The binder covers a patch of the UPF0310 protein Mpal_1260 made of several loops and parts of neighboring strands and helices, where aromatic and aliphatic side chains lie among polar and charged ones.

Target sequence: MNIPHFWIIVASREHVMVGVKGGFAQTGHGKRSGLARMHAGDSIVYYSPKRVLGGDDPLHAFTALGTIAGEEIVQVEMTPDFKPFRRDVKYLYTGEVKIEPLIEDLHFIRNKKSWGYAFRFGLLEIEKEDFKRILQEFEKEGQTPE

Starting design, a helical minibinder of 64 residues: MTEQEKQRENIEDLFLLLIILNPGKLTLEELVKKVISYMDKPDEELKEEIREIVEPLYKKYFSQ

Here is the predicted structure of the unmutated complex.
Amino acid sequence: MNIPHFWIIVASREHVMVGVKGGFAQTGHGKRSGLARMHAGDSIVYYSPKRVLGGDDPLHAFTALGTIAGEEIVQVEMTPDFKPFRRDVKYLYTGEVKIEPLIEDLHFIRNKKSWGYAFRFGLLEIEKEDFKRILQEFEKEGQTPE
Amino acid sequence: MTEQEKQRENIEDLFLLLIILNPGKLTLEELVKKVISYMDKPDEELKEEIREIVEPLYKKYFSQ
């Protein structure tokens, strides 16, 4: 039996939306290793601390949710100096599900005063219960991608 | 991998993305501040670790 895993990937909303348009996920600076831990059928949700990496516009929201569509990891060239690895994703929802109302409900957040610490790895595996809690908010107000 | 190693890798990833997306535009202090500000509510220990990781990387990439 293939037991699905549930992942949070940290990226700015700008980068998340590029992936939503293209039907893919990236981790880190486009490295392969984080994607290689995933399997087809696994669930992902993006958390975006900011709208733009390096910008001054905080967001603090989960921004996209979907499933890993296949096992292949491909490398693409966006520029001569940036050749990220990607996995195909079937996105189910996009949105801006603010984290603050959820902090008390999310078990992977151990310290409420420093809740951002939970995201310090940029990629983390979470339990199904926490994923379902986030999914509930997307189901209430999420938008299906085009 | 230990939690410290995962955290170090994430900080390095953020640094690399910032310089890839902003070639030649950011100083060391700007890079440190942008990585720190990307972390939601970092404690002082994390802020210090960010500087300790970013500074040698900056010098390496910009021929220091």

All structures here, and every rise or fall in binding, come from computation and have not been checked by experiment. Each trial mutates the template, meaning the best binder so far, and is compared with it.

## Trial 1

Problem: How does the starting design respond to K6→M + N10→R + L21→M in helix 1?

Solution: Computed binding goes down sharply, and the mutations are dropped. Binder N10 originally hydrogen-bonds to the backbone of target R120 and, like K6, rests against target F121, while binder L21 is peripheral. The variant cannot be placed reliably. A new positive charge beside target R120 may be unfavorable, but this trial cannot single out one mutation.

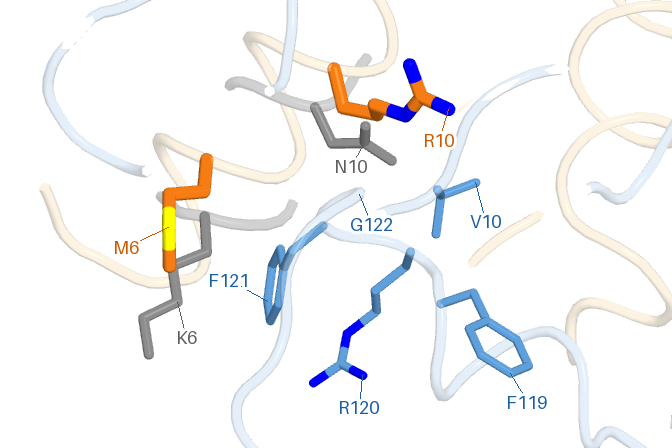
Binder N10→R + K6→M near target R120 and F121, with old side chains gray, new ones orange and target residues blue. In every panel, a dashed line is a polar contact in that particular model; the text follows the consensus of the predictions, so the two can differ.

## Trial 2

Problem: What follows when Y38→F removes a hydroxyl from helix 2?

Solution: Computed binding goes up by a large margin, making this the template. The tyrosine's hydrogen bond to the backbone of target S12 is lost, but phenylalanine keeps the contacts with target P49, K50 and L53 and now packs against A11 and S12. A ring with a nonpolar tip probably fits this pocket better, so a hydrogen bond is not always worth keeping.

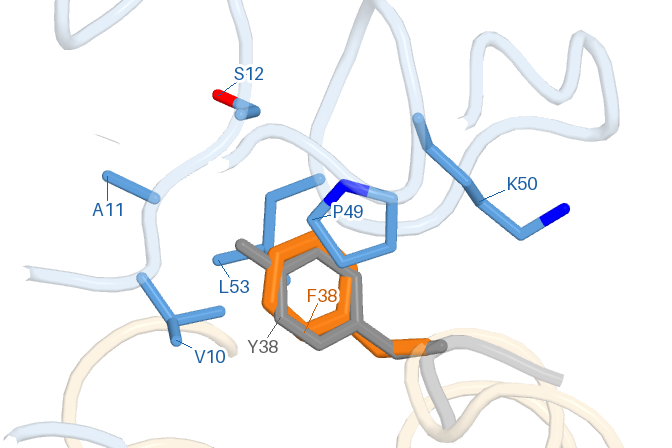
Binder Y38→F among target A11, S12, P49, K50 and L53.

## Trial 3

Problem: What is the effect of E9→Q + N10→V in helix 1, combined with D40→M in the loop after helix 2?

Solution: Computed binding goes far down, so the template stays. The mutations remove the groups behind three polar links: binder E9 to target K31, binder N10 to the target R120 backbone, and binder D40 to target Y47 and H60. Any of these losses could matter, and no dependable bound structure is available to tell them apart.

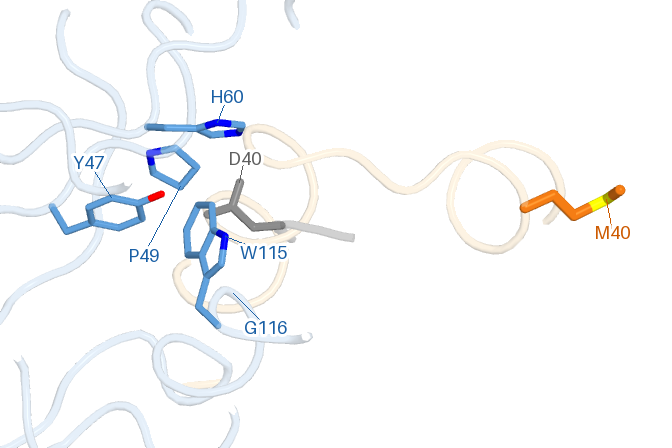
Binder D40→M, overlaid on the template's pose, near target Y47, H60 and W115.

## Trial 4

Problem: How does L14→F in helix 1 fare?

Solution: It sends computed binding steeply down and is discarded. Binder L14 only grazes target L53, and the variant has no trustworthy placement, so the contacts do not explain the drop. The larger ring might crowd the interface or disturb the binder's own packing.

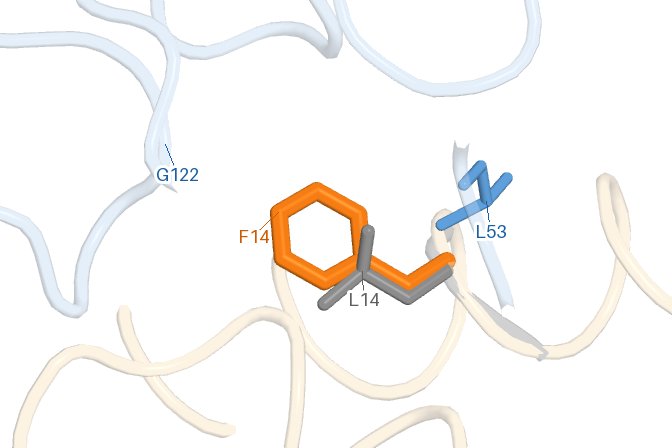
Binder L14→F, overlaid on the template's pose, near target L53 and G122.

## Trial 5

Problem: What comes of L16→Y + Y61→W + Q64→R, in helix 1, helix 3 and the tail respectively?

Solution: Computed binding goes up, and all three enter the template. Binder Y16 lies against target H29, as the leucine does, while positions 61 and 64 make no lasting target contact before or after. Elsewhere, binder M39 gains target R120 and binder D40 loses target G116. An aromatic ring may suit the histidine, though the gain belongs to the set as a whole.

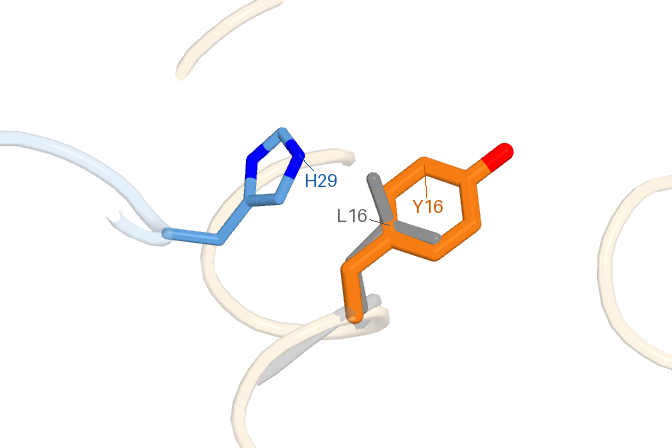
Binder L16→Y beside target H29.

## Trial 6

Problem: N10→Y + D13→Y puts two rings on one face of helix 1. What happens?

Solution: With this pair, computed binding goes up, and both are carried forward. Binder Y10 gives up the hydrogen bond to target R120 but lies along R120, F121 and G122. Binder position 13 trades a salt bridge with target K31 and a hydrogen bond to H29 for a hydrogen bond to Q26 and packing across Q26, T27, G28 and F82. Binder E12 now bonds to target H29. Broader packing plausibly outweighs the lost polar links, although neither mutation is tested alone.

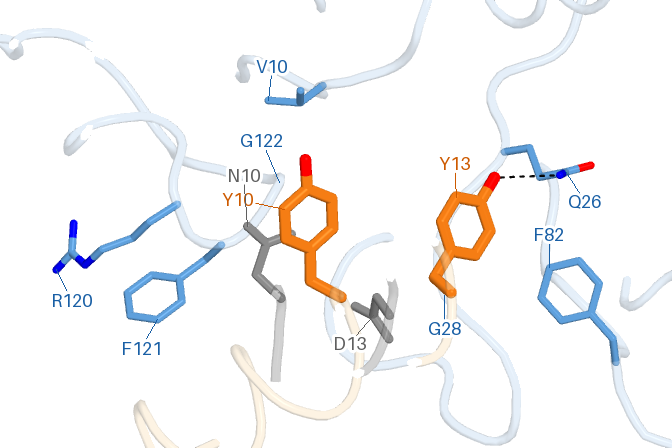
Binder N10→Y + D13→Y with target Q26, G28, F82, R120 and F121.

## Trial 7

Problem: What does L21→M in helix 1 do by itself?

Solution: Computed binding holds about level, and the template keeps L21. The leucine brushes target H15, whereas methionine settles against target L53 without evident benefit. This tolerance suggests that the drop in trial 1 comes from the other mutations.

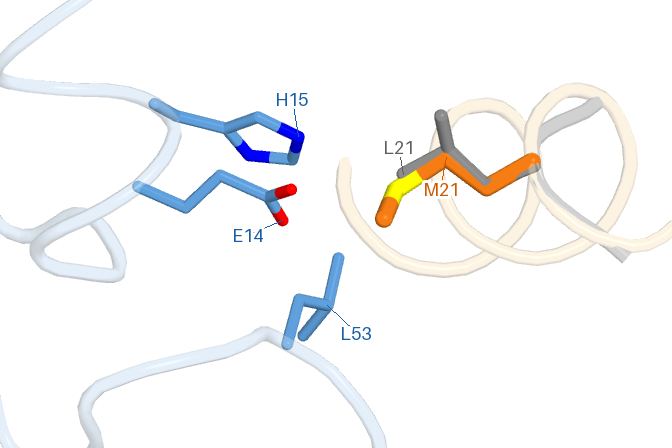
Binder L21→M near target E14, H15 and L53.

## Trial 8

Problem: F38→L exchanges one nonpolar side chain for another in helix 2. What is the result?

Solution: Computed binding goes down a long way, and binder F38 is retained. Its ring touches target V10, A11, S12, P49, K50 and L53, while leucine reaches only K50 and L53. Taken with trial 2, this suggests that the pocket needs filling by a side chain that is both large and nonpolar at its tip.

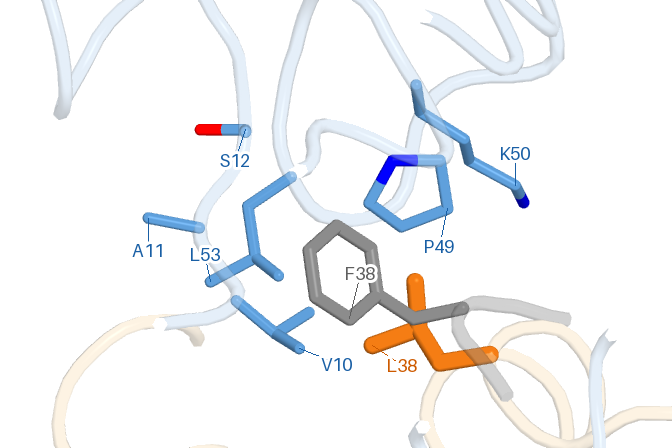
Binder F38→L among target V10, A11, S12, P49, K50 and L53.

## Trial 9

Problem: How does L17→M + L21→M + K34→M, spanning helices 1 and 2, compare with the template?

Solution: There is little change in computed binding, and none is adopted. Binder position 17 exchanges target L53 for M78 while keeping H15 and F82. Binder M21 has no steady partner, and M34 still touches target G54 without the lysine's hydrogen bond to its backbone. These changes may each be minor, or they may cancel.

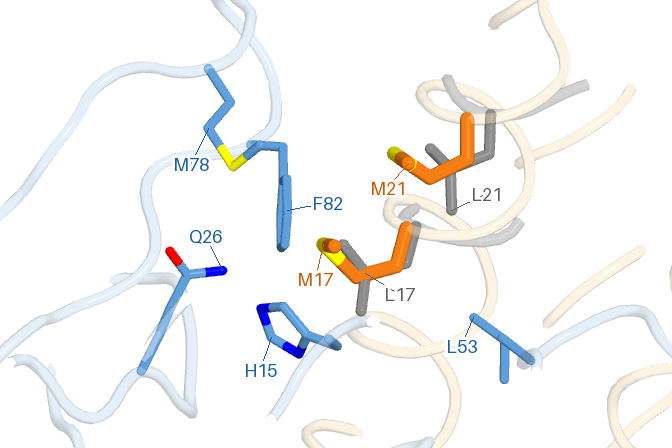
Binder L17→M + L21→M near target H15, L53, M78 and F82.

## Trial 10

Problem: What happens with Y10→R alone in helix 1?

Solution: Computed binding goes down heavily, so binder Y10 stays. Its ring covers target R120, F121 and G122, whereas the arginine variant yields no credible complex. Lost ring packing and repulsion from target R120 are plausible causes, and repulsion would also fit trial 1.

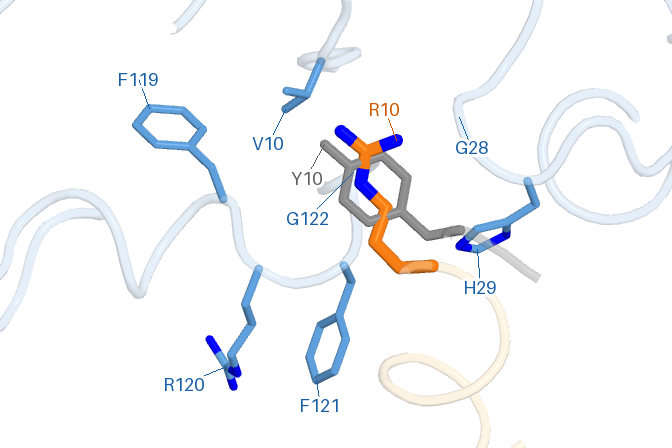
Binder Y10→R beside target R120, F121 and G122.

## Trial 11

Problem: What is the outcome of Q7→L + Y10→F, which removes two polar groups from helix 1?

Solution: Computed binding is essentially unchanged, and the template stands. Binder L7 keeps contact with target F121 but loses the glutamine's hydrogen bond to the R120 backbone. Binder F10 retains the tyrosine's partners and adds target V10. The ring at position 10 therefore seems to matter more than its hydroxyl.

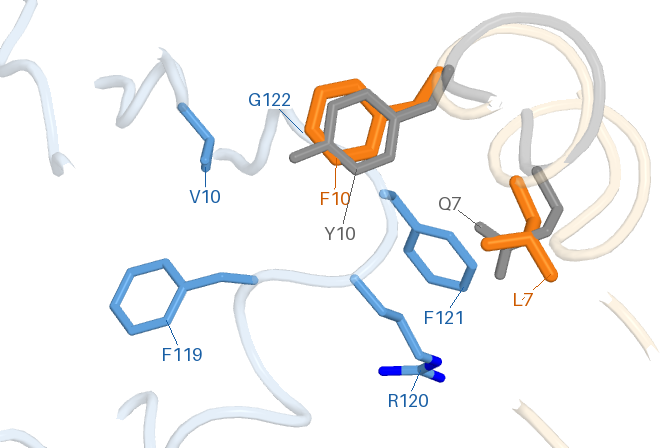
Binder Q7→L + Y10→F near target V10, R120, F121 and G122.

## Trial 12

Problem: Where does Y13→L + Y16→N, on neighboring turns of helix 1, lead?

Solution: The pair takes computed binding far down and is set aside. In the template, binder Y13 bonds to target Q26, binder Y16 lies against target H29 and D81, and both touch target F82. The variant's position on the target is uncertain. Smaller side chains probably cannot span this surface, but each mutation's share is unknown.

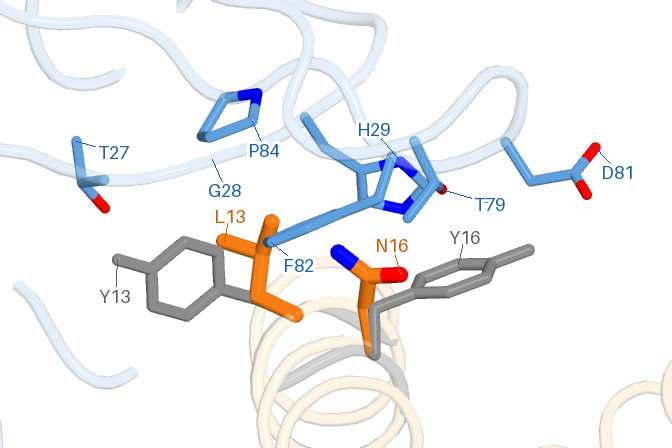
Binder Y13→L + Y16→N, overlaid on the template's pose, near target G28, H29, D81 and F82.

## Trial 13

Problem: What does E3→K + Y16→Q + D40→T do, altering helix 1 and the loop after helix 2?

Solution: Computed binding goes down greatly, leaving the template as it is. Beforehand, binder E3 touches target F121, binder Y16 covers target H29, D81 and F82, and binder D40 bonds to target Y47 and H60. No reliable arrangement emerges afterward. Positions 16 and 40 also feature in earlier drops, which suggests that they matter without proving it.

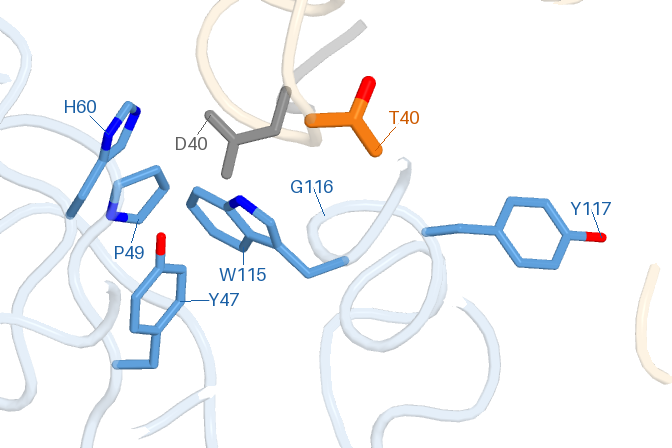
Binder D40→T near target Y47, H60 and W115.

## Trial 14

Problem: How does the design respond to I20→Y, late in helix 1?

Solution: Computed binding stays about where it is, and I20 is kept. The isoleucine meets target T79 and F82, while tyrosine meets M78 and T79. Elsewhere, binder E3 gains a salt bridge to target R120, but binder E12 and S37 lose hydrogen bonds. The ring appears to redistribute contacts with no net gain.

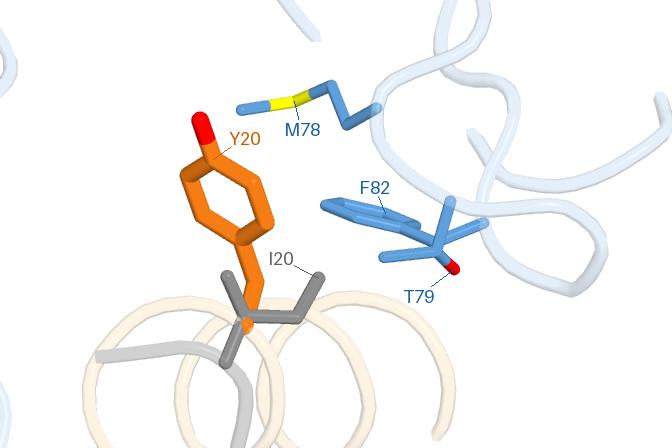
Binder I20→Y beside target M78, T79 and F82.

## Trial 15

Problem: What results from Y13→F + S37→Q, in helices 1 and 2?

Solution: Computed binding goes down markedly, and neither is kept. Binder F13 touches target G28, H29 and F82, but lacks the tyrosine's hydrogen bond to Q26 and its packing against Q26 and T27. Binder Q37 only skims target K50 and D56, losing the serine's hydrogen bond to K50. That bond also disappears in trial 14 at no net cost, so the missing hydroxyl at position 13 is the likelier cause, though it is not isolated.

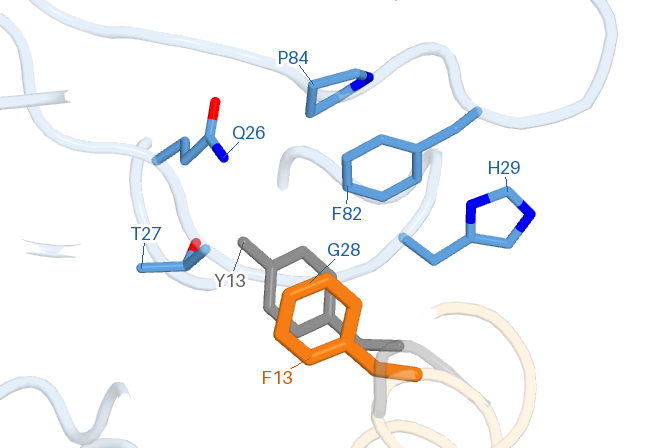
Binder Y13→F with target Q26, T27, G28, H29 and F82.

## Trial 16

Problem: What is the effect of M39→Q at the end of helix 2?

Solution: Computed binding hardly moves, and the template keeps M39. The methionine makes only glancing contact with target G116 and R120, and glutamine does likewise with R120. This position probably contributes little to the interface.

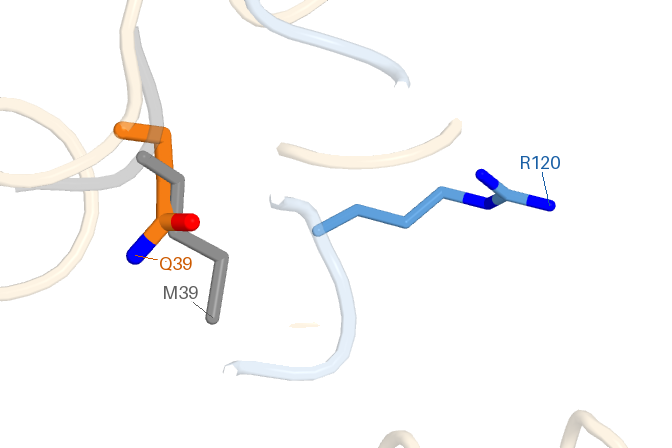
Binder M39→Q beside target R120.

## What this target wants

The best design comes from trial 6 and carries N10→Y + D13→Y + L16→Y + Y38→F + Y61→W + Q64→R. Its computed binding is far above that of the start, and its interface is predicted with confidence.

Final sequence: MTEQEKQREYIEYLFYLLIILNPGKLTLEELVKKVISFMDKPDEELKEEIREIVEPLYKKWFSR

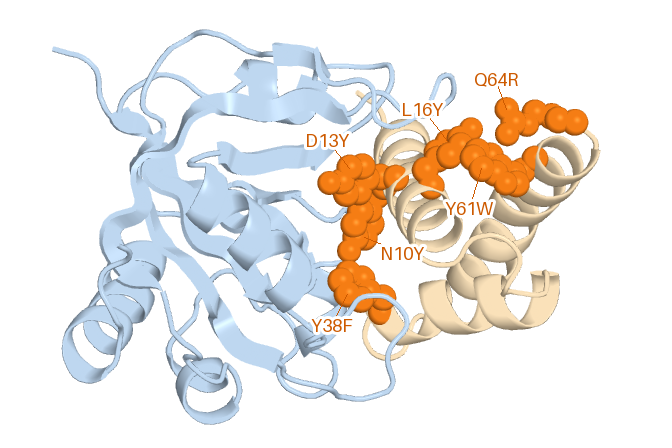
The whole final complex, with the target pale blue, the binder pale orange and side chains that differ from the start as orange spheres.

The predictions favor an interface carried by aromatic side chains. The clearest case is phenylalanine at binder position 38, in the pocket lined by target A11, S12, P49 and L53. Along helix 1, they favor tyrosine or phenylalanine at position 10 against target R120 to G122. On the evidence of combined mutations, they also favor tyrosine at 13, bonding to target Q26, tyrosine at 16, against target H29 and F82, and aspartate at loop position 40, bonding to target Y47 and H60.

Binder positions 7, 17, 20, 21, 34 and 39 tolerate the substitutions tried. The predictions argue against arginine at 10, phenylalanine at 14, and leucine or tyrosine at 38, and less directly against shrinking the side chains at 13 and 16.